Researcher: The target is a phage head-tail adaptor from Archaeoglobales.

Target sequence: MSFEHILEKRGYPVQIIKIQEVNNNGIIQRTESDPIQTKAIVQSLSKEELTYWRDLGYAKVQLKAYFRPDESIDVGDMVEIDGKRYHIKTFENHTAVGINGYKVAILGEEHDG

Starting minibinder sequence: MSHSKKEKLAHMKKHEKKIKAFLKNFPEYAPYVTEDKLDNILIDEVYLQARIPRGPGMPYFDSLFIPLSD

Structure prediction before any mutation:
């Protein structure tokens, strides 16, 4: 059974909103994609994880989300869960943990501070 | 995280054959799926999740997902 199969059985429905910022002659233009429907395993961060991320300067992180390894996500994109939007503060690609890889994203408020 | 250590052990015993079969193919992860690692184990009806070391000197942030259903 692959991680993608686990996501199909236990994944929570979320939406990804891709963000692009373009500097046009000193004017920052921000665009949002249409929401992309997907599934993720969404978990609260433990006390140990919160401490780790806070020590690295991510004071307002709240959740982590595990995505299929080929999900198109980048830092600064948003994940909408039950109508609430979170920013992807960082993420990591895991290519071989157990049978399959995954992407794990750390989610939080727009501003870290 | 609402599951007690007793609940985690019962869950692991219920799925013992699947967990052992998985770990036979991935023996390097066996030390992280033991009674002394229960604080790093999350249980679910469909999978068992074990936190494992990311690397030397790193906290236990990587995850191993062991499928428990067909």
């Amino acid at each position: 059974m692959s991680f993608e199969h686990i996501l199909e059985k236990r994944g929570y429905p979320v939406q990804i909103i891709k963000i692009q910022e373009v500097n046009n002659n000193g004017i920052i233009q921000r665009t949002e994609s249409d929401p992309i429907q997907t599934k993720a395993i969404v978990q609260s961060l433990s006390k140990e994880e919160l401490t780790y991320w806070r020590d690295l300067g991510y004071a307002k992180v709240q959740l982590k989300a595990y995505f299929r390894p080929d999900e198109s996500i980048d830092v600064g994109d948003m994940v909408e869960i039950d109508g609430k939007r979170y920013h992807i503060k960082t993420f990591e690609n895991h290519t071989a943990v157990g049978i399959n890889g995954y992407k794990v994203a750390i989610l939080g408020e727009e501003h870290d501070g | 995280m609402s599951h007690s250590k007793k609940e985690k052990l019962a869950h692991m015993k219920k799925h013992e054959k699947k967990i052992k079969a998985f770990l036979k193919n991935f023996p390097e992860y066996a030390p992280y799926v033991t009674e002394d690692k229960l604080d790093n184990i999350l249980i679910d009806e469909v999978y068992l999740q074990a936190r494992i070391p990311r690397g030397p000197g790193m906290p236990y942030f990587d995850s191993l997902f062991i499928p428990l259903s067909d």

Modeller: All structures and binding effects discussed here come from computation rather than measurement.

Researcher: What does F22Y+R54L do to the binder?

Modeller: It comes out behind in the prediction. Originally, binder Phe22 in the first helix rests against target Ile99, and binder Arg54 in a loop forms a salt bridge with target Glu92. The mutant cannot be placed reliably, and this pair alone cannot show which mutation matters.

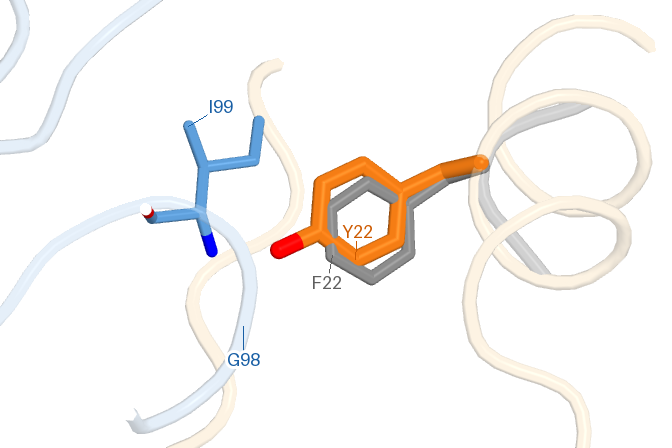
F22Y overlaid on the parent's pose near target Gly98 and Ile99, with the old side chain gray, the new one orange and target residues blue. The close-ups each come from a single predicted structure, whose polar contacts are dashed; the text goes by what most predictions agree on, which may be fewer bonds.

Researcher: How does F26Y+V46W compare with the parent?

Modeller: It is predicted to be neutral. Both loop positions keep their partners: target Gly98 and Ile99 for binder residue 26, and target Lys9 and Arg10 for residue 46. The extra bulk reaches nothing new, and the parent stays.

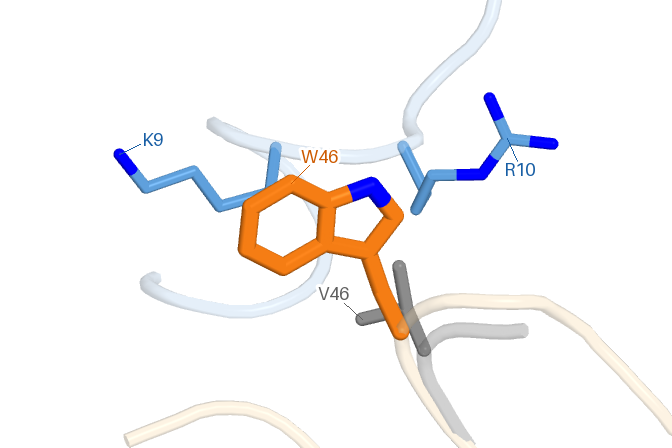
V46W beside target Lys9 and Arg10.

Researcher: And L42S+F65M?

Modeller: That pair is predicted to be deleterious, with no dependable bound arrangement. Binder Leu42 in the first strand only grazes target Gln43, whereas Phe65 in the third nestles among target Phe3, Tyr66 and Tyr102. Losing that aromatic packing is a plausible cause, though serine could also weaken the binder's fold.

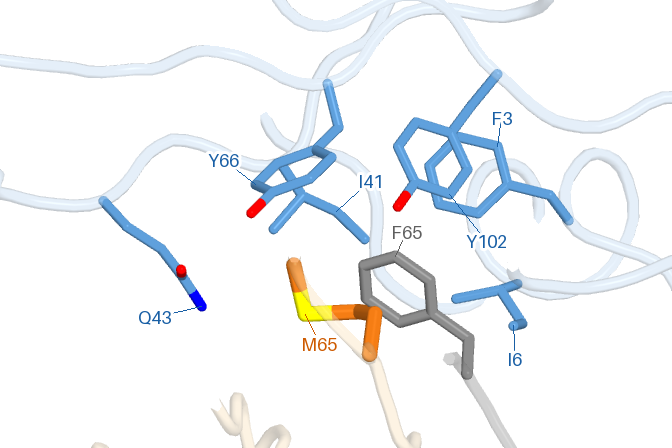
F65M among target Phe3, Ile41, Tyr66 and Tyr102.

Researcher: What about F22Y alone?

Modeller: It is predicted to be tolerated, without gain, and is not kept. Tyrosine leans on target Ile99 as phenylalanine does. This suggests that the earlier pair suffers from R54L, perhaps through loss of its salt bridge.

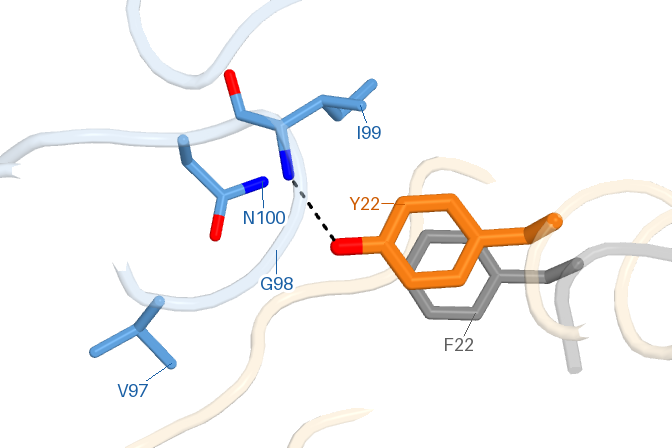
F22Y beside target Val97, Gly98, Ile99 and Asn100.

Researcher: What happens with M58R?

Modeller: The prediction puts it level with the parent, which stays. Either side chain at this binder loop position merely brushes target Tyr52, so the added charge seems to find no partner.

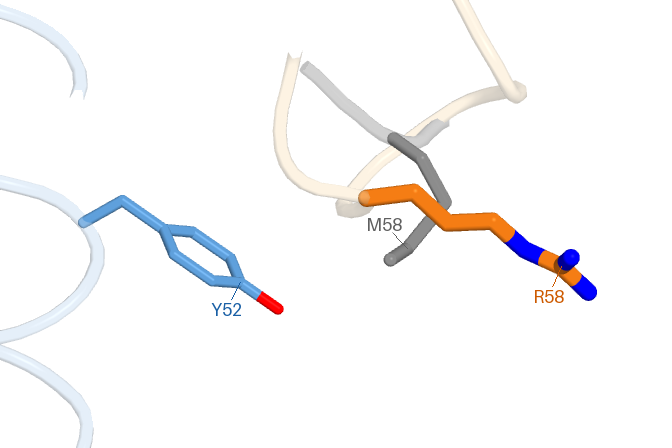
M58R near target Tyr52.

Researcher: And Y60P+S69T?

Modeller: This mutant comes out far ahead in the prediction and becomes the parent. Binder Tyr60 has no lasting contact, but proline there lies against target Glu48, Glu49 and Tyr52. Binder Pro59 also reaches target Trp53, and binder Phe61 reaches target Glu48. Proline restricts the backbone and may shape the loop to suit this target helix. Binder Thr69 keeps serine's hydrogen bond to target Lys9, so the loop is the likelier source of the gain, though neither mutation is isolated.

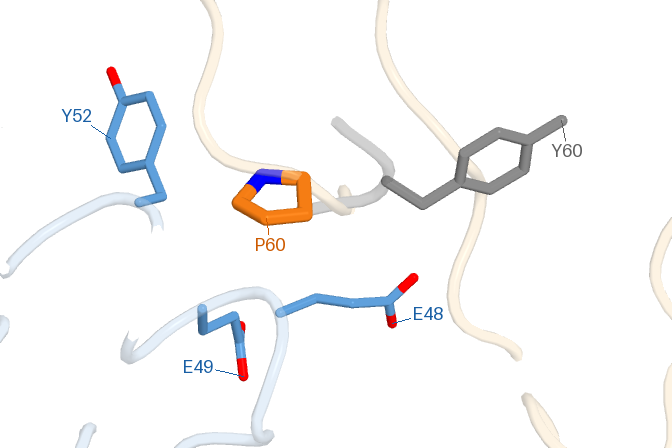
Y60P beside target Glu48, Glu49 and Tyr52.

Researcher: What does S63W do?

Modeller: It is predicted to be severely damaging. Binder Ser63, in the third strand, sits against target Tyr66 and hydrogen-bonds to it, with a backbone hydrogen bond to target Tyr102. The mutant has no trustworthy placement, probably because tryptophan is too large for this close approach.

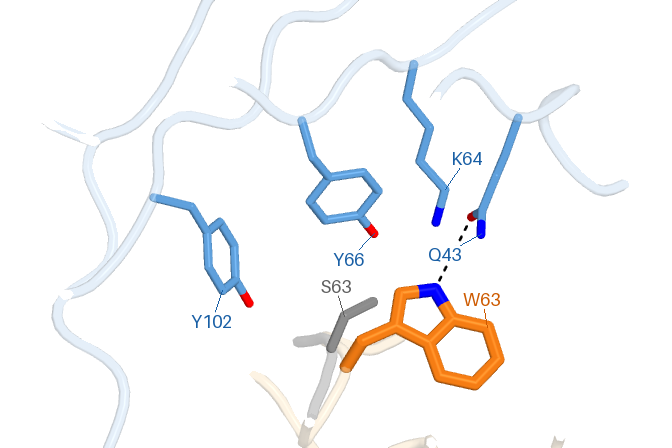
S63W among target Gln43, Lys64, Tyr66 and Tyr102.

Researcher: How does I52M+P59V fare?

Modeller: It falls behind in the prediction. Binder residue 52, in the second strand, loses a faint contact with target Val97. Binder Val59 meets target Glu92 instead of Tyr52 and Trp53. Binder Pro60 leaves target Glu48 and Glu49, and the binder's Arg54 salt bridge disappears, suggesting a rearranged loop.

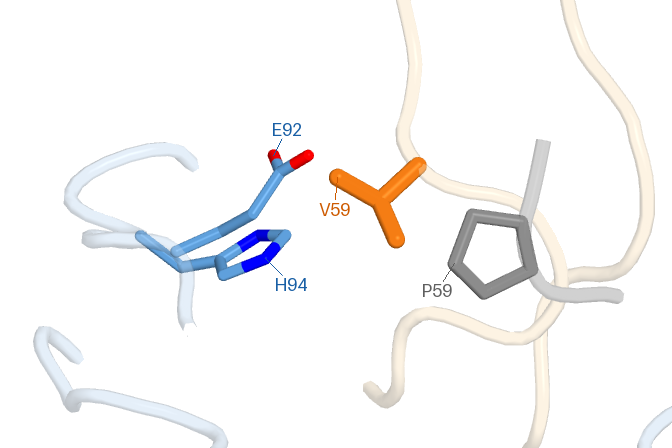
P59V near target Glu92 and His94, with the parent overlaid on the mutant's pose.

Researcher: And Y47Q+P59V?

Modeller: It is predicted to be strongly deleterious, and no convincing complex emerges. Besides changing the same proline, it removes the ring of binder Tyr47, in the second strand, from target Ile6 and Ile41. Polar glutamine probably covers these hydrophobic residues poorly, although its share of the loss is uncertain.

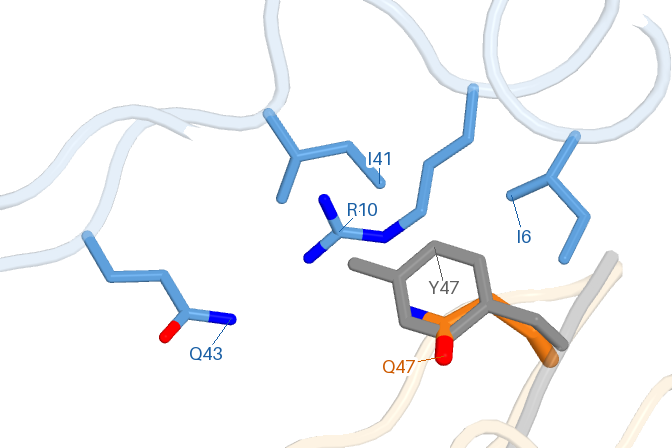
Y47Q among target Ile6, Arg10, Ile41 and Gln43.

Researcher: What about M58V+F65H?

Modeller: This one comes out far behind in the prediction, with its placement unresolved. Binder Met58 only skims target Tyr52, while binder Phe65 now contacts target Phe3, Ile41, Tyr66 and Tyr102. Smaller, more polar histidine seems ill suited to that hydrophobic cluster.

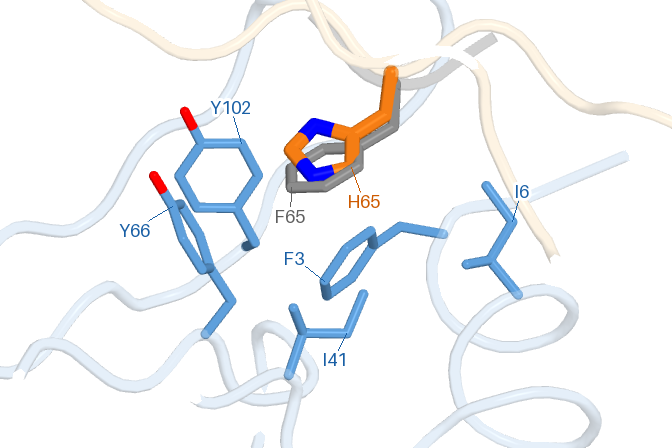
F65H overlaid on the parent's pose among target Phe3, Ile41, Tyr66 and Tyr102.

Researcher: And I52A+F65H?

Modeller: It too is predicted to be severely damaging, again without a reliable complex. Binder Ile52 hardly reaches target Val97. The shared F65H is the natural suspect in both mutants, though it never appears alone.

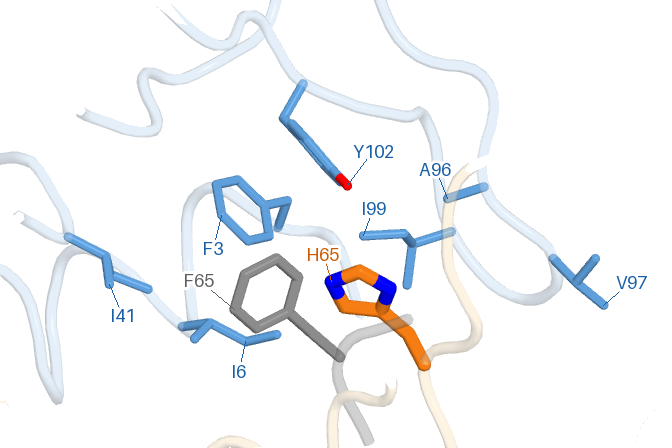
F65H near target Phe3, Ile6, Val97 and Tyr102.

Researcher: What does D44W do?

Modeller: The prediction leaves it far behind. Binder Asp44, in the first strand, lies against target Arg10 and forms a salt bridge with it. Tryptophan removes the charge and adds bulk, either of which could explain why the mutant finds no clear seat.

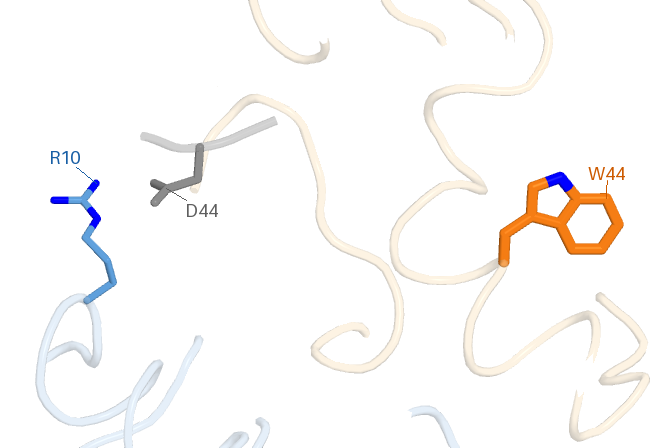
D44W overlaid on the parent's pose beside target Arg10.

Researcher: How about V46D+D62Y?

Modeller: It is predicted to be advantageous, and both mutations carry forward. Binder Asp46 keeps valine's packing with target Lys9 and Arg10 and adds salt bridges to them, while binder Glu45 also pairs with that arginine. In the third strand, binder Tyr62 gives up aspartate's hydrogen bond to target His94 but spreads across target His94, Val97 and Tyr102. Charge matching and broader packing may both help, despite losses such as the contact between binder Leu64 and target Val97.

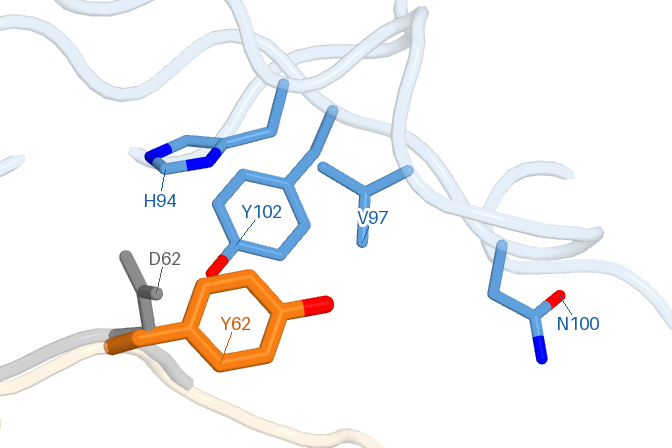
D62Y among target His94, Val97, Asn100 and Tyr102.

Researcher: And D44Y+R54H?

Modeller: That mutant is predicted to be deleterious. Binder Tyr44 hydrogen-bonds to target Gln43 in place of aspartate's salt bridge to target Arg10. Binder His54 loses arginine's bridge, scarcely reaching target Glu92 and His94. The new hydrogen bond apparently cannot make up for the lost charge pairs.

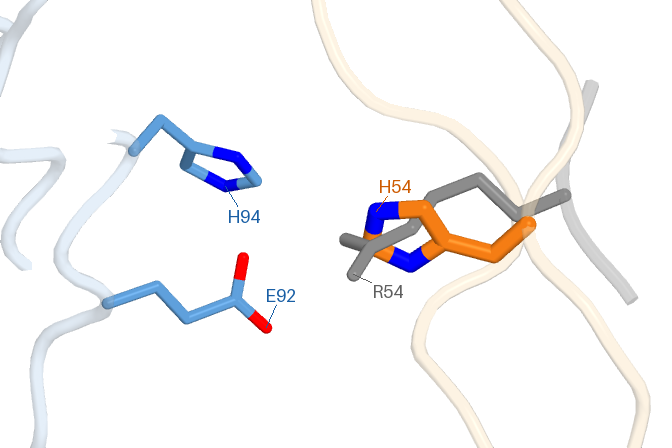
R54H near target Glu92 and His94.

Researcher: What does F22Y do in the current parent?

Modeller: Here it is predicted to be beneficial, and it is kept. In this parent, binder Phe22 has no persistent target contact. Tyrosine restores packing with target Ile99 and hydrogen-bonds to its backbone, presumably through the hydroxyl, while binder Leu64 regains target Val97. A previously neutral mutation can thus matter once the surrounding interface changes.

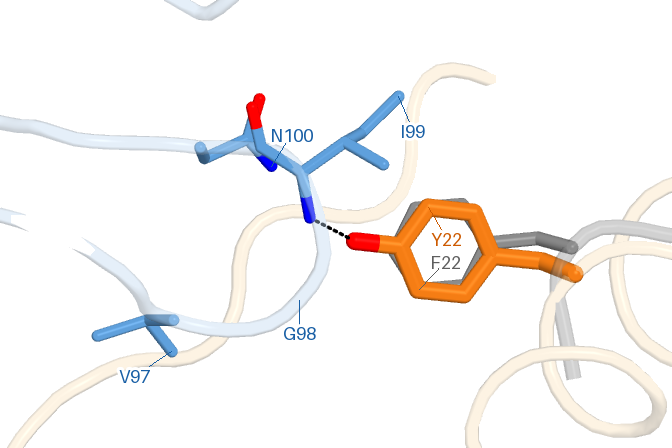
F22Y beside target Val97, Gly98, Ile99 and Asn100.

Researcher: What about Y62D+T69S?

Modeller: Restoring these starting residues is predicted to be strongly damaging. Binder Asp62 hydrogen-bonds to target His94 and still touches target Val97, but has no ring to cover them. Binder Ser69 touches target Lys9 without threonine's hydrogen bond, and binder Gly57 loses its backbone hydrogen bond to target Tyr52. Either reversal could contribute.

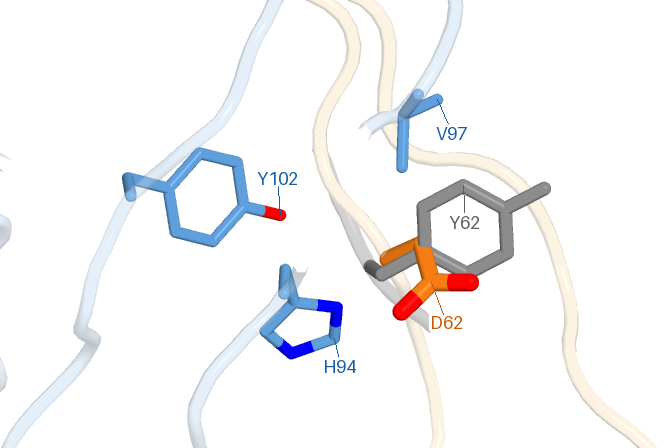
Y62D near target His94, Val97 and Tyr102.

Researcher: And D46G+L64E?

Modeller: It comes out far behind in the prediction. Binder Gly46 cannot form salt bridges with target Lys9 and Arg10. In the third strand, binder Glu64 abandons leucine's partner, target Val97, and just grazes target Asn100. The binder shifts, and its Tyr22 leaves target Ile99. Removing charge at a basic patch and adding it at a hydrophobic one may both be costly.

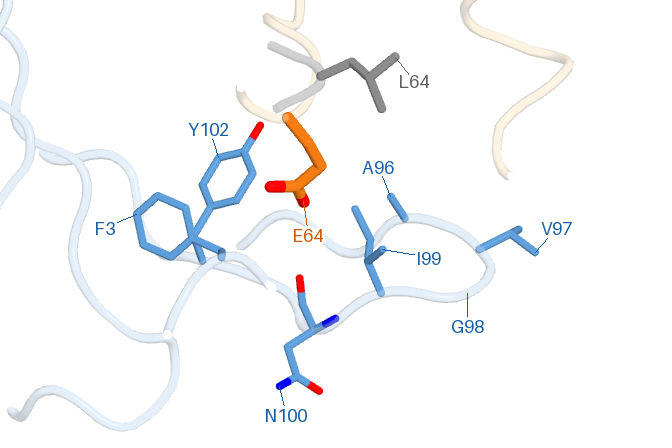
L64E near target Val97, Ile99, Asn100 and Tyr102.

Researcher: How does Y22P+Y47E fare?

Modeller: It is predicted to be highly deleterious. Binder Pro22 still touches target Ile99, but loses the hydrogen bond and may distort its own helix. Binder Glu47 gains a salt bridge to target Arg10, yet gives up target Ile6 and Ile41, while binder Glu45 loses its bridge. The mutant appears merely to exchange charge pairs while sacrificing hydrophobic packing.

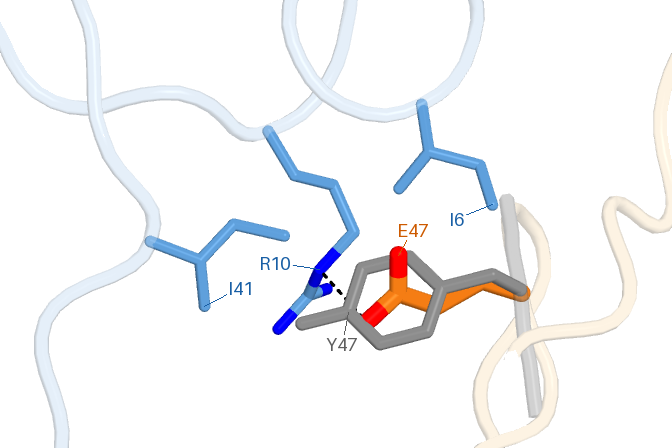
Y47E among target Ile6, Arg10 and Ile41.

Researcher: Which design is best overall?

Modeller: The one carrying F22Y+V46D+Y60P+D62Y+S69T. It comes out far ahead of the start in the prediction, with a confidently modelled interface.

Final sequence: MSHSKKEKLAHMKKHEKKIKAYLKNFPEYAPYVTEDKLDNILIDEDYLQARIPRGPGMPPFYSLFIPLTD

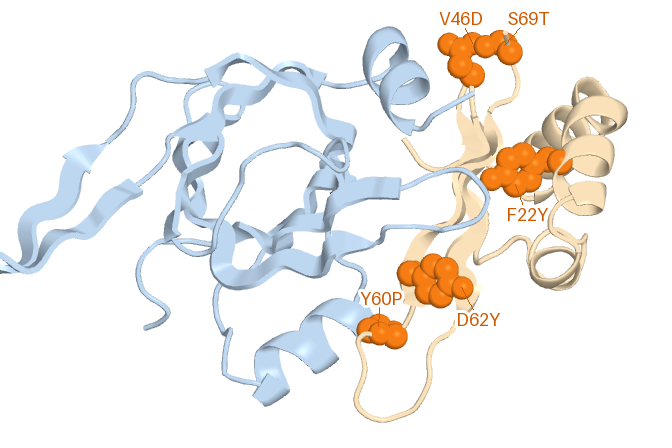
The whole final complex, with the target pale blue, the binder pale orange and side chains that differ from the start as orange spheres.

Researcher: What does this target want from a binder?

Modeller: The predictions favor a third strand with small, hydrogen-bonding Ser63 against target Tyr66, Phe65 in the target's aromatic cluster, and Tyr62 and Leu64 over target Val97. Binder Tyr47 covers target Ile6 and Ile41, while binder Tyr22 and an aromatic residue at 26 hold the target loop around Ile99.

They also favor acidic binder residues at 44 to 46 facing target Lys9 and Arg10, with binder Thr69 hydrogen-bonding to that lysine and binder Arg54 opposite target Glu92. Binder prolines at 59 and 60 suit the target helix around Tyr52.

They disfavor tryptophan at binder position 63, bulky aromatics at 44, replacing Arg54, Pro59 or Phe65, and acidic or small polar side chains at 47, 62 or 64. Much of this rests on paired mutations, so the case against tryptophan at 44 and 63 is the most direct.